# Building an Interface, One Trial at a Time

The target is a cytoplasmic protein from Bacillota, and the binder is a nanobody of 118 residues. Both are numbered sequentially from the first residue shown.

Target sequence: MKIRDLLPIGSIVRLKDGEKRLMINGIMQSDASGDGKEYNYLGILYPEGHIGDQFQYLFNHEDIKEIVFRGYEDIERTEFLDKLTKLYEQ

Starting binder sequence: QVQLVESGGGLVQAGGSLRLSCAASGSISSIYKMGWYRQAPGKQRDFLAVIYIDGSTNYADSVKGRFTISRDNAKNTAYLQMNSLKVEDTAVYYCAAILEKYRLSRYWGQGTQVTVSS

Every structure and every binding effect below is computed by a model, not measured in a laboratory.

## 1. p.Arg103Lys + p.Leu104Arg

Problem: Positions 103 and 104 sit in CDR3, the binder's third variable loop. One substitution keeps a positive charge; the other replaces a greasy side chain with a long, charged one. What do they do together?

Solution: The pair outperforms the starting design in silico and becomes the baseline. The start has no trustworthy placement on the target, so there are no old contacts to compare. Now Lys103 hydrogen-bonds to the backbone of target Gln54 and rests against target Tyr57. Arg104 lies against target Leu42, Gln56 and Leu58, and bonds to Gln56 through both side chain and backbone. Arginine's polar, charged end probably helps, since leucine's side chain cannot hydrogen-bond.

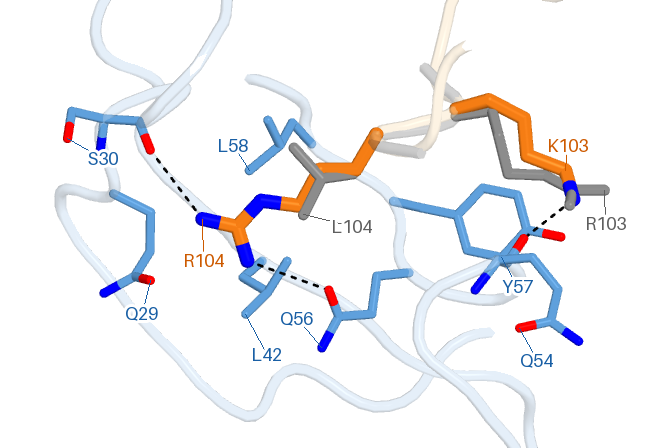
p.Arg103Lys + p.Leu104Arg beside target residues including Gln54, Gln56 and Tyr57, with the old side chains gray, the new ones orange and the target's blue. The close-ups each come from a single predicted structure, whose polar contacts are dashed; the text counts only contacts that most of the models share.

## 2. p.Tyr102His + p.Lys103Arg

Problem: Both positions are neighbors in CDR3. Histidine is a smaller polar ring than tyrosine, and arginine keeps lysine's charge. Does the loop accept both?

Solution: This variant is less likely to bind, by the model, and the baseline stands. There, Tyr102 nestles among target Leu15, Asp17, Phe59 and Asp63, hydrogen-bonds to Asp17, and pairs backbone to backbone with Leu58. Lys103 holds the Gln54 backbone and touches Tyr57. With the pair in place, the model finds no reliable placement, so no new contacts can be read, and the contacts do not say which substitution is at fault.

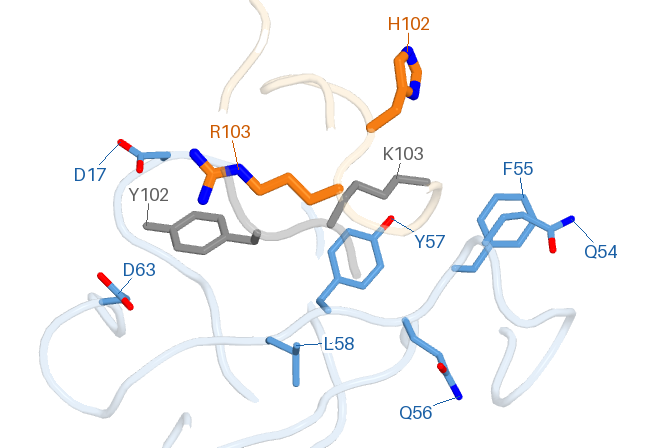
p.Tyr102His + p.Lys103Arg, laid onto the earlier design's pose, near target residues including Asp17, Gln54 and Tyr57.

## 3. p.Asn58Asp + p.Tyr102Val

Problem: Position 58 is in CDR2, the second variable loop, where aspartate would add a negative charge. At 102, valine would replace a polar aromatic ring with a small greasy group. How does the pair fare?

Solution: The modelled interface deteriorates sharply, and neither change is kept. In the baseline, Asn58 hydrogen-bonds to the backbone of target Asp35, while Tyr102 fills its site around Asp17 and Leu58. The variant settles into no dependable pose. Valine has neither ring nor hydroxyl, which may be part of the cost, though Asp58 could contribute too.

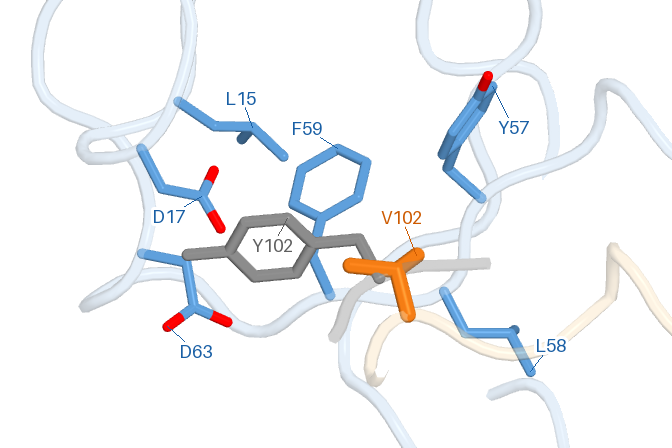
p.Tyr102Val near target residues including Leu15, Asp17 and Asp63.

## 4. p.Tyr102Arg + p.Lys103Thr

Problem: In CDR3, the positive charge shifts along by one: arginine enters at 102, and short, neutral threonine replaces lysine at 103. Does the location of the charge matter?

Solution: The variant underperforms the baseline by a wide margin in silico, so Tyr102 and Lys103 remain. Tyr102's contacts with target Asp17 and its neighbors, and Lys103's with Gln54 and Tyr57, have no reliable counterpart in the new model. Threonine is probably too short to replace lysine's reach, but the two effects cannot be separated.

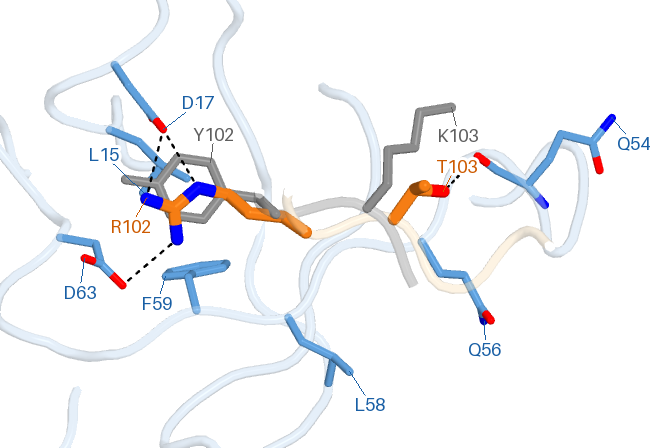
p.Tyr102Arg + p.Lys103Thr near target residues including Asp17, Gln54 and Asp63.

## 5. p.Lys103Arg + p.Arg106Tyr

Problem: Position 106 lies further along CDR3. Tyrosine there gives up a positive charge for a polar ring, while 103 exchanges one positive residue for another. Is that a fair trade?

Solution: By the model, binding becomes less likely, and the baseline is unchanged. Yet the contacts look respectable. Arg103 keeps the bond to the Gln54 backbone and the touch on target Tyr57, adding a hydrogen bond to Tyr57. Tyr106 replaces Arg106's salt bridge to target Asp31 with a hydrogen bond, and also reaches Gly34 and Asp35. The one listed loss elsewhere is binder Tyr37's contact with target Ser33. These contacts do not explain the result.

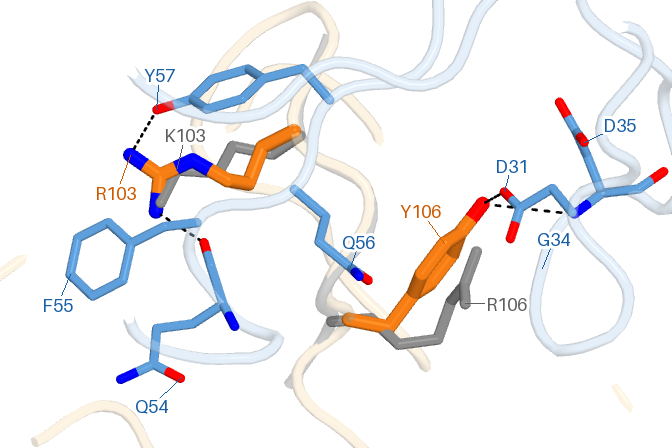
p.Lys103Arg + p.Arg106Tyr near target residues including Asp31, Asp35, Gln54 and Tyr57.

## 6. p.Tyr52Ser + p.Arg104Asp

Problem: In CDR2, position 52 loses its ring and becomes a small serine. In CDR3, position 104 flips from positive to negative. What follows?

Solution: A steep predicted loss follows, and both substitutions are dropped. Baseline Tyr52 hydrogen-bonds to target Asp35, and Arg104 engages Leu42, Gln56 and Leu58. Neither set of contacts can be read in the variant, which has no credible pose. Aspartate is shorter than arginine and oppositely charged, so it is plausibly a poor stand-in, though Ser52 changes alongside it.

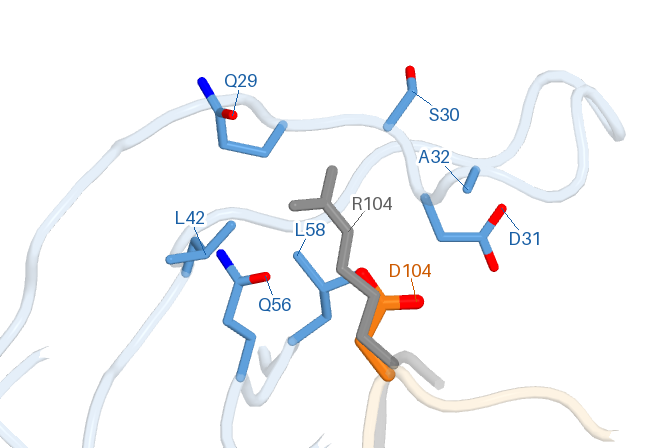
p.Arg104Asp near target residues including Asp31, Leu42 and Gln56.

## 7. p.Tyr102Lys + p.Arg104His

Problem: Two CDR3 positions change: the aromatic residue at 102 becomes a flexible positive one, and the long arginine at 104 becomes a compact ring. Can the loop be rebalanced this way?

Solution: The variant is much less likely to bind, by the model; the baseline keeps Tyr102 and Arg104. Their contacts, around target Asp17 and Leu58 for one and Gln56 for the other, give way to an unresolved placement. Histidine's shorter reach may hurt at 104, but Lys102 changes at the same time.

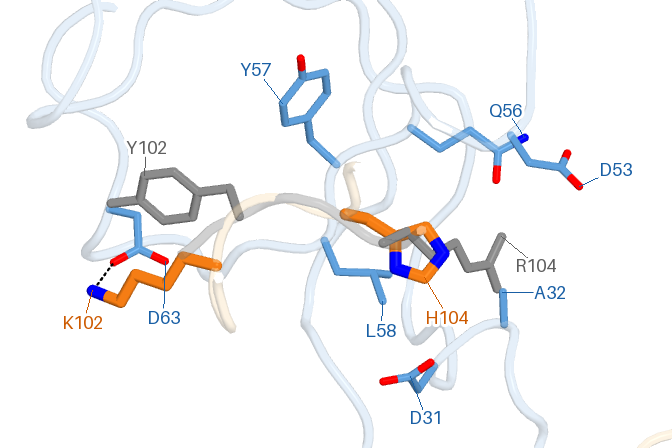
p.Arg104His + p.Tyr102Lys near target residues including Asp31, Gln56 and Asp63.

## 8. p.Tyr52Lys + p.Arg104Gly

Problem: CDR2 position 52 gains a positive charge, while CDR3 position 104 is cut back to glycine. Can one offset the other?

Solution: The modelled interface worsens greatly, so this pair is set aside. Tyr52's hydrogen bond to target Asp35 and Arg104's contacts with Leu42, Gln56 and Leu58 are no longer supported by a confident model. Glycine has no side chain with which to replace arginine's contacts, a likely contributor, although the pair is not dissected.

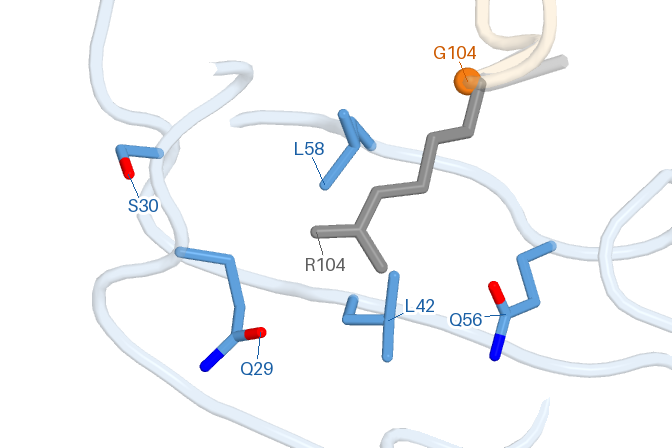
p.Arg104Gly near target residues including Leu42, Gln56 and Leu58.

## 9. p.Val50Leu + p.Tyr102Phe

Problem: Both substitutions are conservative. Leucine is slightly larger than valine at CDR2 position 50, and phenylalanine is tyrosine without its hydroxyl at CDR3 position 102. Do such small changes register?

Solution: They do: the pair underperforms in silico, and the baseline holds. Val50 had rested against target Asp35, and Tyr102 had combined packing with a hydrogen bond to Asp17. No firm placement emerges for the variant. Phenylalanine's side chain cannot make that hydrogen bond, which may matter, but Leu50 is also present.

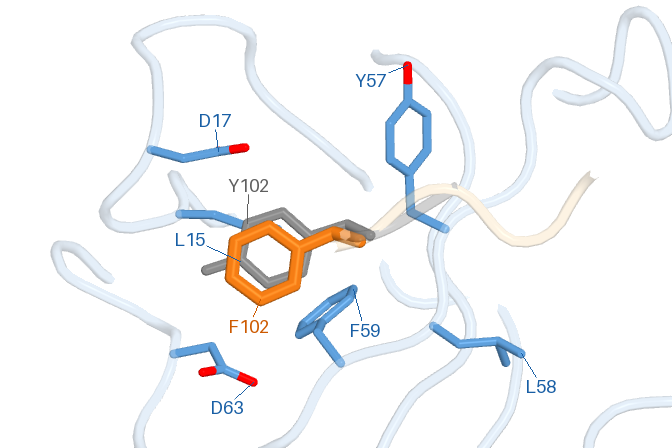
p.Tyr102Phe near target residues including Leu15, Asp17 and Asp63.

## 10. p.Lys33Arg + p.Tyr102Trp

Problem: Position 33 is in CDR1, the first variable loop, and arginine preserves its charge. At CDR3 position 102, tryptophan offers a larger aromatic surface. Is more size useful?

Solution: Not in this combination: predicted binding drops heavily, and the baseline is retained. Lys33 forms a salt bridge with target Asp35, while Tyr102 sits among Leu15, Asp17, Phe59 and Asp63. The model cannot place the variant with confidence. Tryptophan's bulk may not suit the space tyrosine occupies, but Arg33 could share the blame.

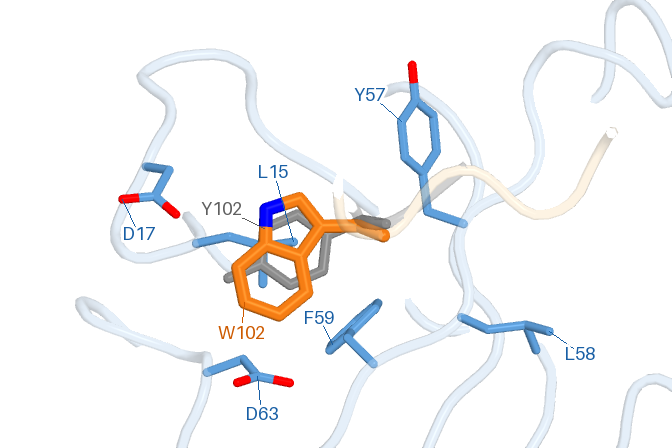
p.Tyr102Trp near target residues including Asp17, Tyr57 and Asp63.

## 11. p.Arg104Met + p.Arg106Tyr

Problem: Two CDR3 arginines go at once. Methionine is long but uncharged, and tyrosine is polar and aromatic. Can length and a ring replace two charges?

Solution: The model rates the variant worse, and both arginines stay. Arg104 had bonded to target Gln56 and packed around it, and Arg106 had paired with Asp31. Neither replacement has a position that can be trusted. Methionine lacks arginine's charge and hydrogen-bonding groups, a probable handicap, with Tyr106's share unknown.

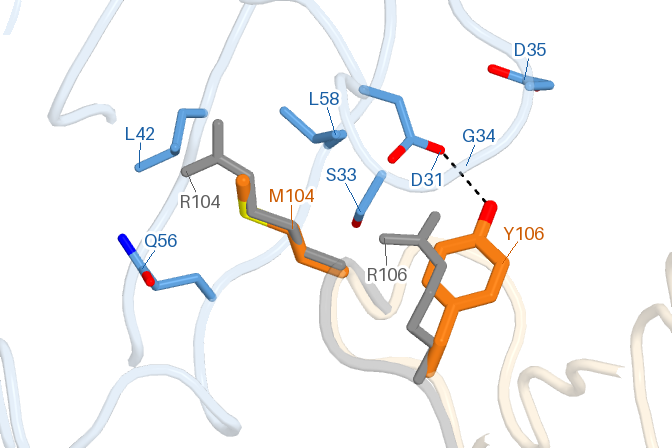
p.Arg104Met + p.Arg106Tyr near target residues including Asp31, Asp35 and Gln56.

## 12. p.Lys103Tyr + p.Ser105Leu

Problem: CDR3 position 103 trades a charge for an aromatic ring, and 105 turns from small and polar to greasy. Does the interface notice?

Solution: Hardly. The variant scores level with the baseline, which therefore stays in place. Tyr103 still lies against target Tyr57 but gives up lysine's hydrogen bond to the Gln54 backbone. Leu105 touches Gln54, as Ser105 did. Elsewhere, binder Arg106 and Trp108 gain contact with target Ser33. Those gains may offset the lost bond.

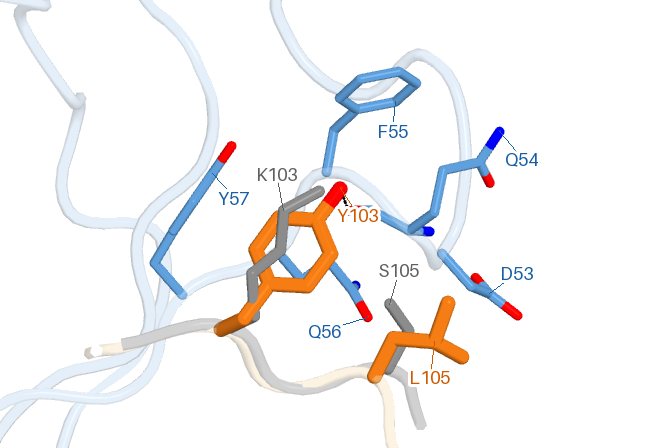
p.Lys103Tyr + p.Ser105Leu near target residues including Asp53, Gln54 and Tyr57.

## 13. p.Tyr52Lys + p.Tyr102Asp

Problem: Two tyrosines are replaced by opposite charges, lysine in CDR2 and aspartate in CDR3. What does the model make of them?

Solution: It sees no real change in predicted binding, and the baseline carries on. The binder, however, adopts a different pose, in which neither Lys52 nor Asp102 keeps a steady contact with the target. The old links from Tyr52 to target Asp35 and from Tyr102 to Asp17 and Leu58 are gone. The contacts at these positions do not explain the level result, which says little about the original site.

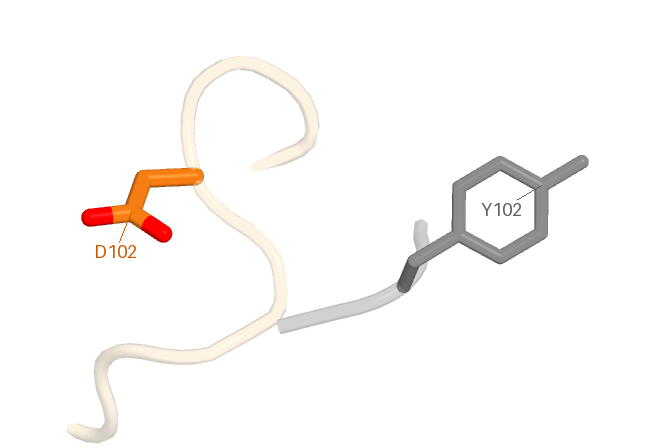
p.Tyr102Asp, with the old binder laid onto the new pose and no target residue close enough to be drawn.

## 14. p.Tyr52Leu + p.Tyr102Gly

Problem: Again both tyrosines change, now to greasy leucine at 52 in CDR2 and bare glycine at 102 in CDR3. Can the interface do without both rings?

Solution: The variant is far less likely to bind, by the model, and the tyrosines are kept. The baseline contacts with target Asp35 from Tyr52, and with Asp17 and its surroundings from Tyr102, have no dependable replacement. Losing the whole side chain at 102 is a reasonable suspect, though Leu52 is not cleared.

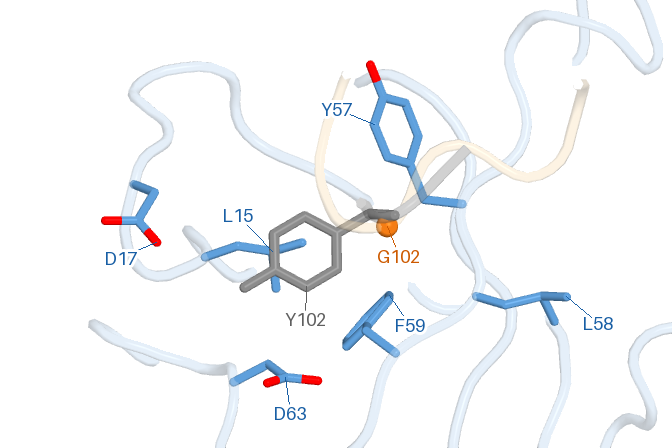
p.Tyr102Gly near target residues including Leu15, Asp17 and Leu58.

## 15. p.Tyr102His + p.Arg106Ala

Problem: Histidine returns at CDR3 position 102, this time with Lys103 intact. At 106, alanine removes a long, charged side chain. How does this combination perform?

Solution: The modelled interface improves greatly, and both substitutions enter the baseline. His102 keeps the hydrogen bond to target Asp17, packs against Leu15, Tyr57 and Asp63, and bonds to the Leu58 backbone as well as pairing with it backbone to backbone. Ala106 loses arginine's salt bridge to Asp31 but sits against Ala32 and Ser33. Around them, Ile98 meets Asp31, Tyr37 shifts its bonding from Gly34 to Ser33, and Arg104 gains a bond to Gln29 while losing its side-chain bond to Gln56. Histidine, being both polar and aromatic, plausibly preserves tyrosine's role; the pair's separate shares are unknown.

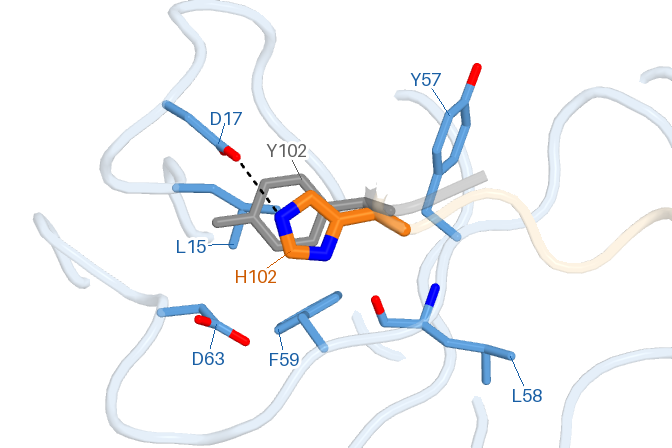
p.Tyr102His near target residues including Asp17, Leu58 and Asp63.

## 16. p.Tyr52Ile + p.Lys101Gly

Problem: CDR2 position 52 swaps its ring for a branched greasy side chain, and CDR3 position 101 swaps a charged chain for none. What becomes of the interface?

Solution: This variant outperforms the baseline in silico and replaces it. The old residues did little: Tyr52 grazed target Asp35 and Lys101 grazed Asp17 and Asp63. Ile52 has no steady contact, and Gly101 only brushes Tyr57. Elsewhere, Lys33 gains a bond to Ser33, Val50 meets Asp35, and Asn58 bonds to the Asp35 backbone. Tyr37's bond to Ser33, Lys103's to the Gln54 backbone and Ala106's packing on Ala32 are lost. This mixed exchange does not clearly account for the gain.

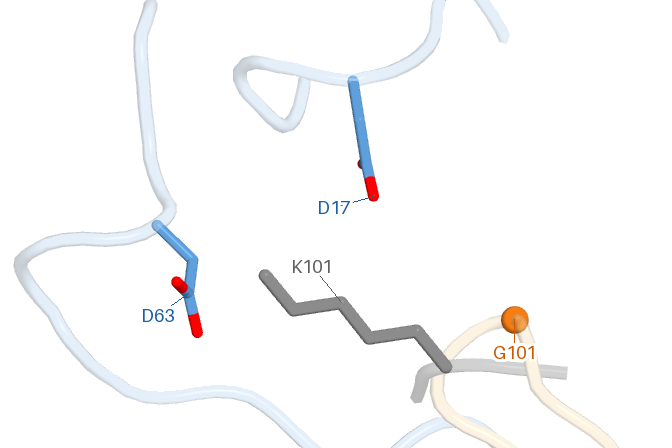
p.Lys101Gly near target residues Asp17 and Asp63.

## 17. p.Lys33Tyr + p.Arg104Lys

Problem: CDR1 position 33 loses its positive charge to a polar ring, while CDR3 position 104 keeps a charge on a different side chain. Is the site that particular?

Solution: It appears so: predicted binding falls steeply, and the baseline stays. Lys33 forms salt bridges with target Asp31 and Asp35, and Arg104 spans Gln29, Ser30, Asp31, Leu42, Gln56 and Leu58. The variant has no pose worth interpreting. Tyr33 cannot supply the positive charge facing those aspartates, a likely cost, but Lys104 may add its own.

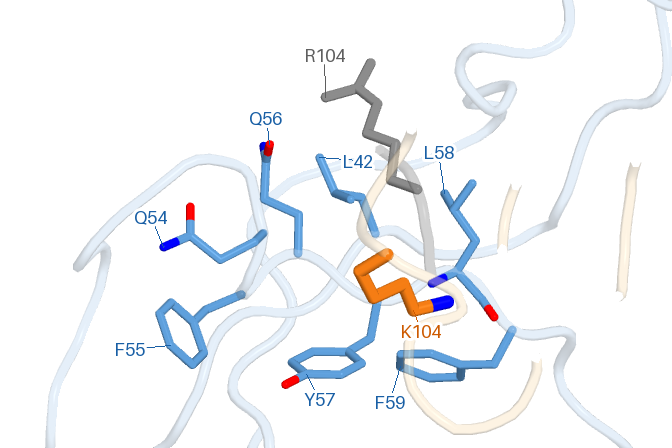
p.Arg104Lys, laid onto the earlier design's pose, near target residues including Leu42, Gln56 and Leu58.

## 18. p.Tyr32Phe + p.Lys103Tyr

Problem: CDR1 position 32 loses only a hydroxyl, and CDR3 position 103 again receives tyrosine, now on an altered loop. Does the new setting matter?

Solution: The modelled interface deteriorates badly, and neither substitution is adopted. Position 32 makes only marginal contact before and after. Tyr103 actually gains, touching target Tyr57 and Leu58 and pairing with the Ala32 backbone through its own. But His102 loses Leu15 and its bond to Asp17, and Lys33 loses its bond to Ser33. Those losses probably outweigh the new contacts.

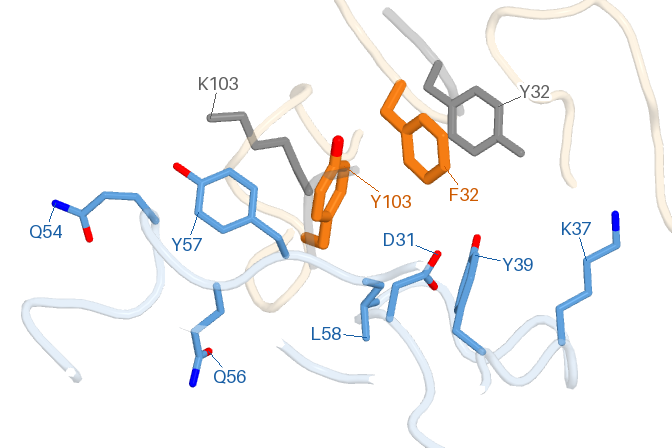
p.Lys103Tyr + p.Tyr32Phe near target residues including Asp31, Tyr39 and Tyr57.

## 19. p.Ser105Asp + p.Ala106Tyr

Problem: In CDR3, a negative charge arrives at 105 and a bulky ring at 106, where small residues now sit. Is there room for them?

Solution: The variant is much less likely to bind, by the model, so Ser105 and Ala106 remain. Both touch the target only lightly, Ser105 at Ala32, Asp53 and Gln54, and Ala106 at Ala32. The new model gives no secure placement. Asp105 may be repelled by nearby target Asp53, though Tyr106's bulk is not ruled out.

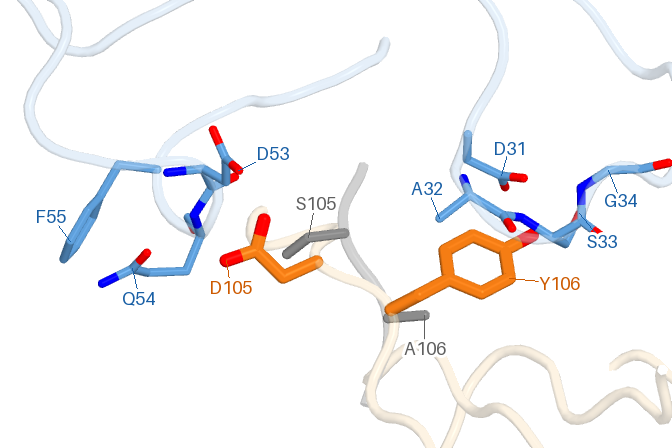
p.Ser105Asp + p.Ala106Tyr, laid onto the earlier design's pose, near target residues including Ala32, Asp53 and Gln54.

## The best design

The overall best is the baseline set in trial 16. It carries p.Tyr52Ile, p.Lys101Gly, p.Tyr102His, p.Arg103Lys, p.Leu104Arg and p.Arg106Ala, and by the model is far more likely to bind than the start.

Final binder sequence: QVQLVESGGGLVQAGGSLRLSCAASGSISSIYKMGWYRQAPGKQRDFLAVIIIDGSTNYADSVKGRFTISRDNAKNTAYLQMNSLKVEDTAVYYCAAILEGHKRSAYWGQGTQVTVSS

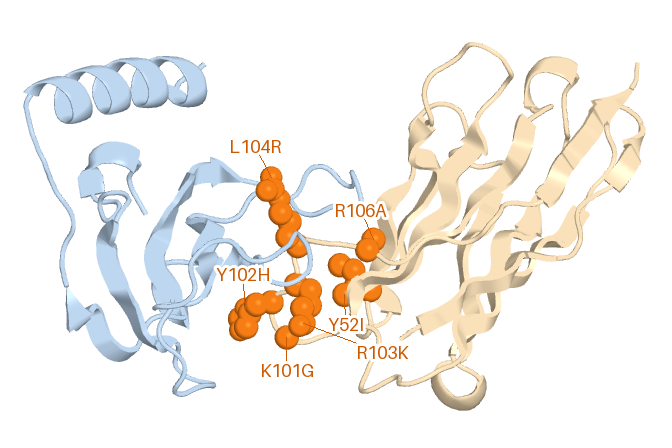
The whole final complex, with the target pale blue, the binder pale orange and the side chains that differ from the start shown as orange spheres.

## What this target wants from a binder

The predictions favor a CDR3 centered on positions 102 to 104. Position 104 favors arginine, which reaches target Gln29, Gln56 and their neighbors; lysine, histidine, methionine, glycine and aspartate all appear in losing pairs. Position 102 favors a ring that can also hydrogen-bond, near target Asp17 and Leu58. Tyrosine and histidine both serve, though histidine fails beside Arg103. Lysine suits 103, while tyrosine there is neutral in one setting and part of a large loss in another.

In CDR1, Lys33 suits the acidic pair Asp31 and Asp35. In CDR2, Val50 and Asn58 support the same area, and position 52 makes little contact in the best design. At 106, alanine belongs to the best design, while tyrosine appears only in losing pairs.

Above all, the predictions advise against adding negative charge: aspartate at 58, 104 or 105 always accompanies a large loss, and at 102 it accompanies a shifted pose. Because the substitutions come in pairs, these remain leads to test singly, not settled rules.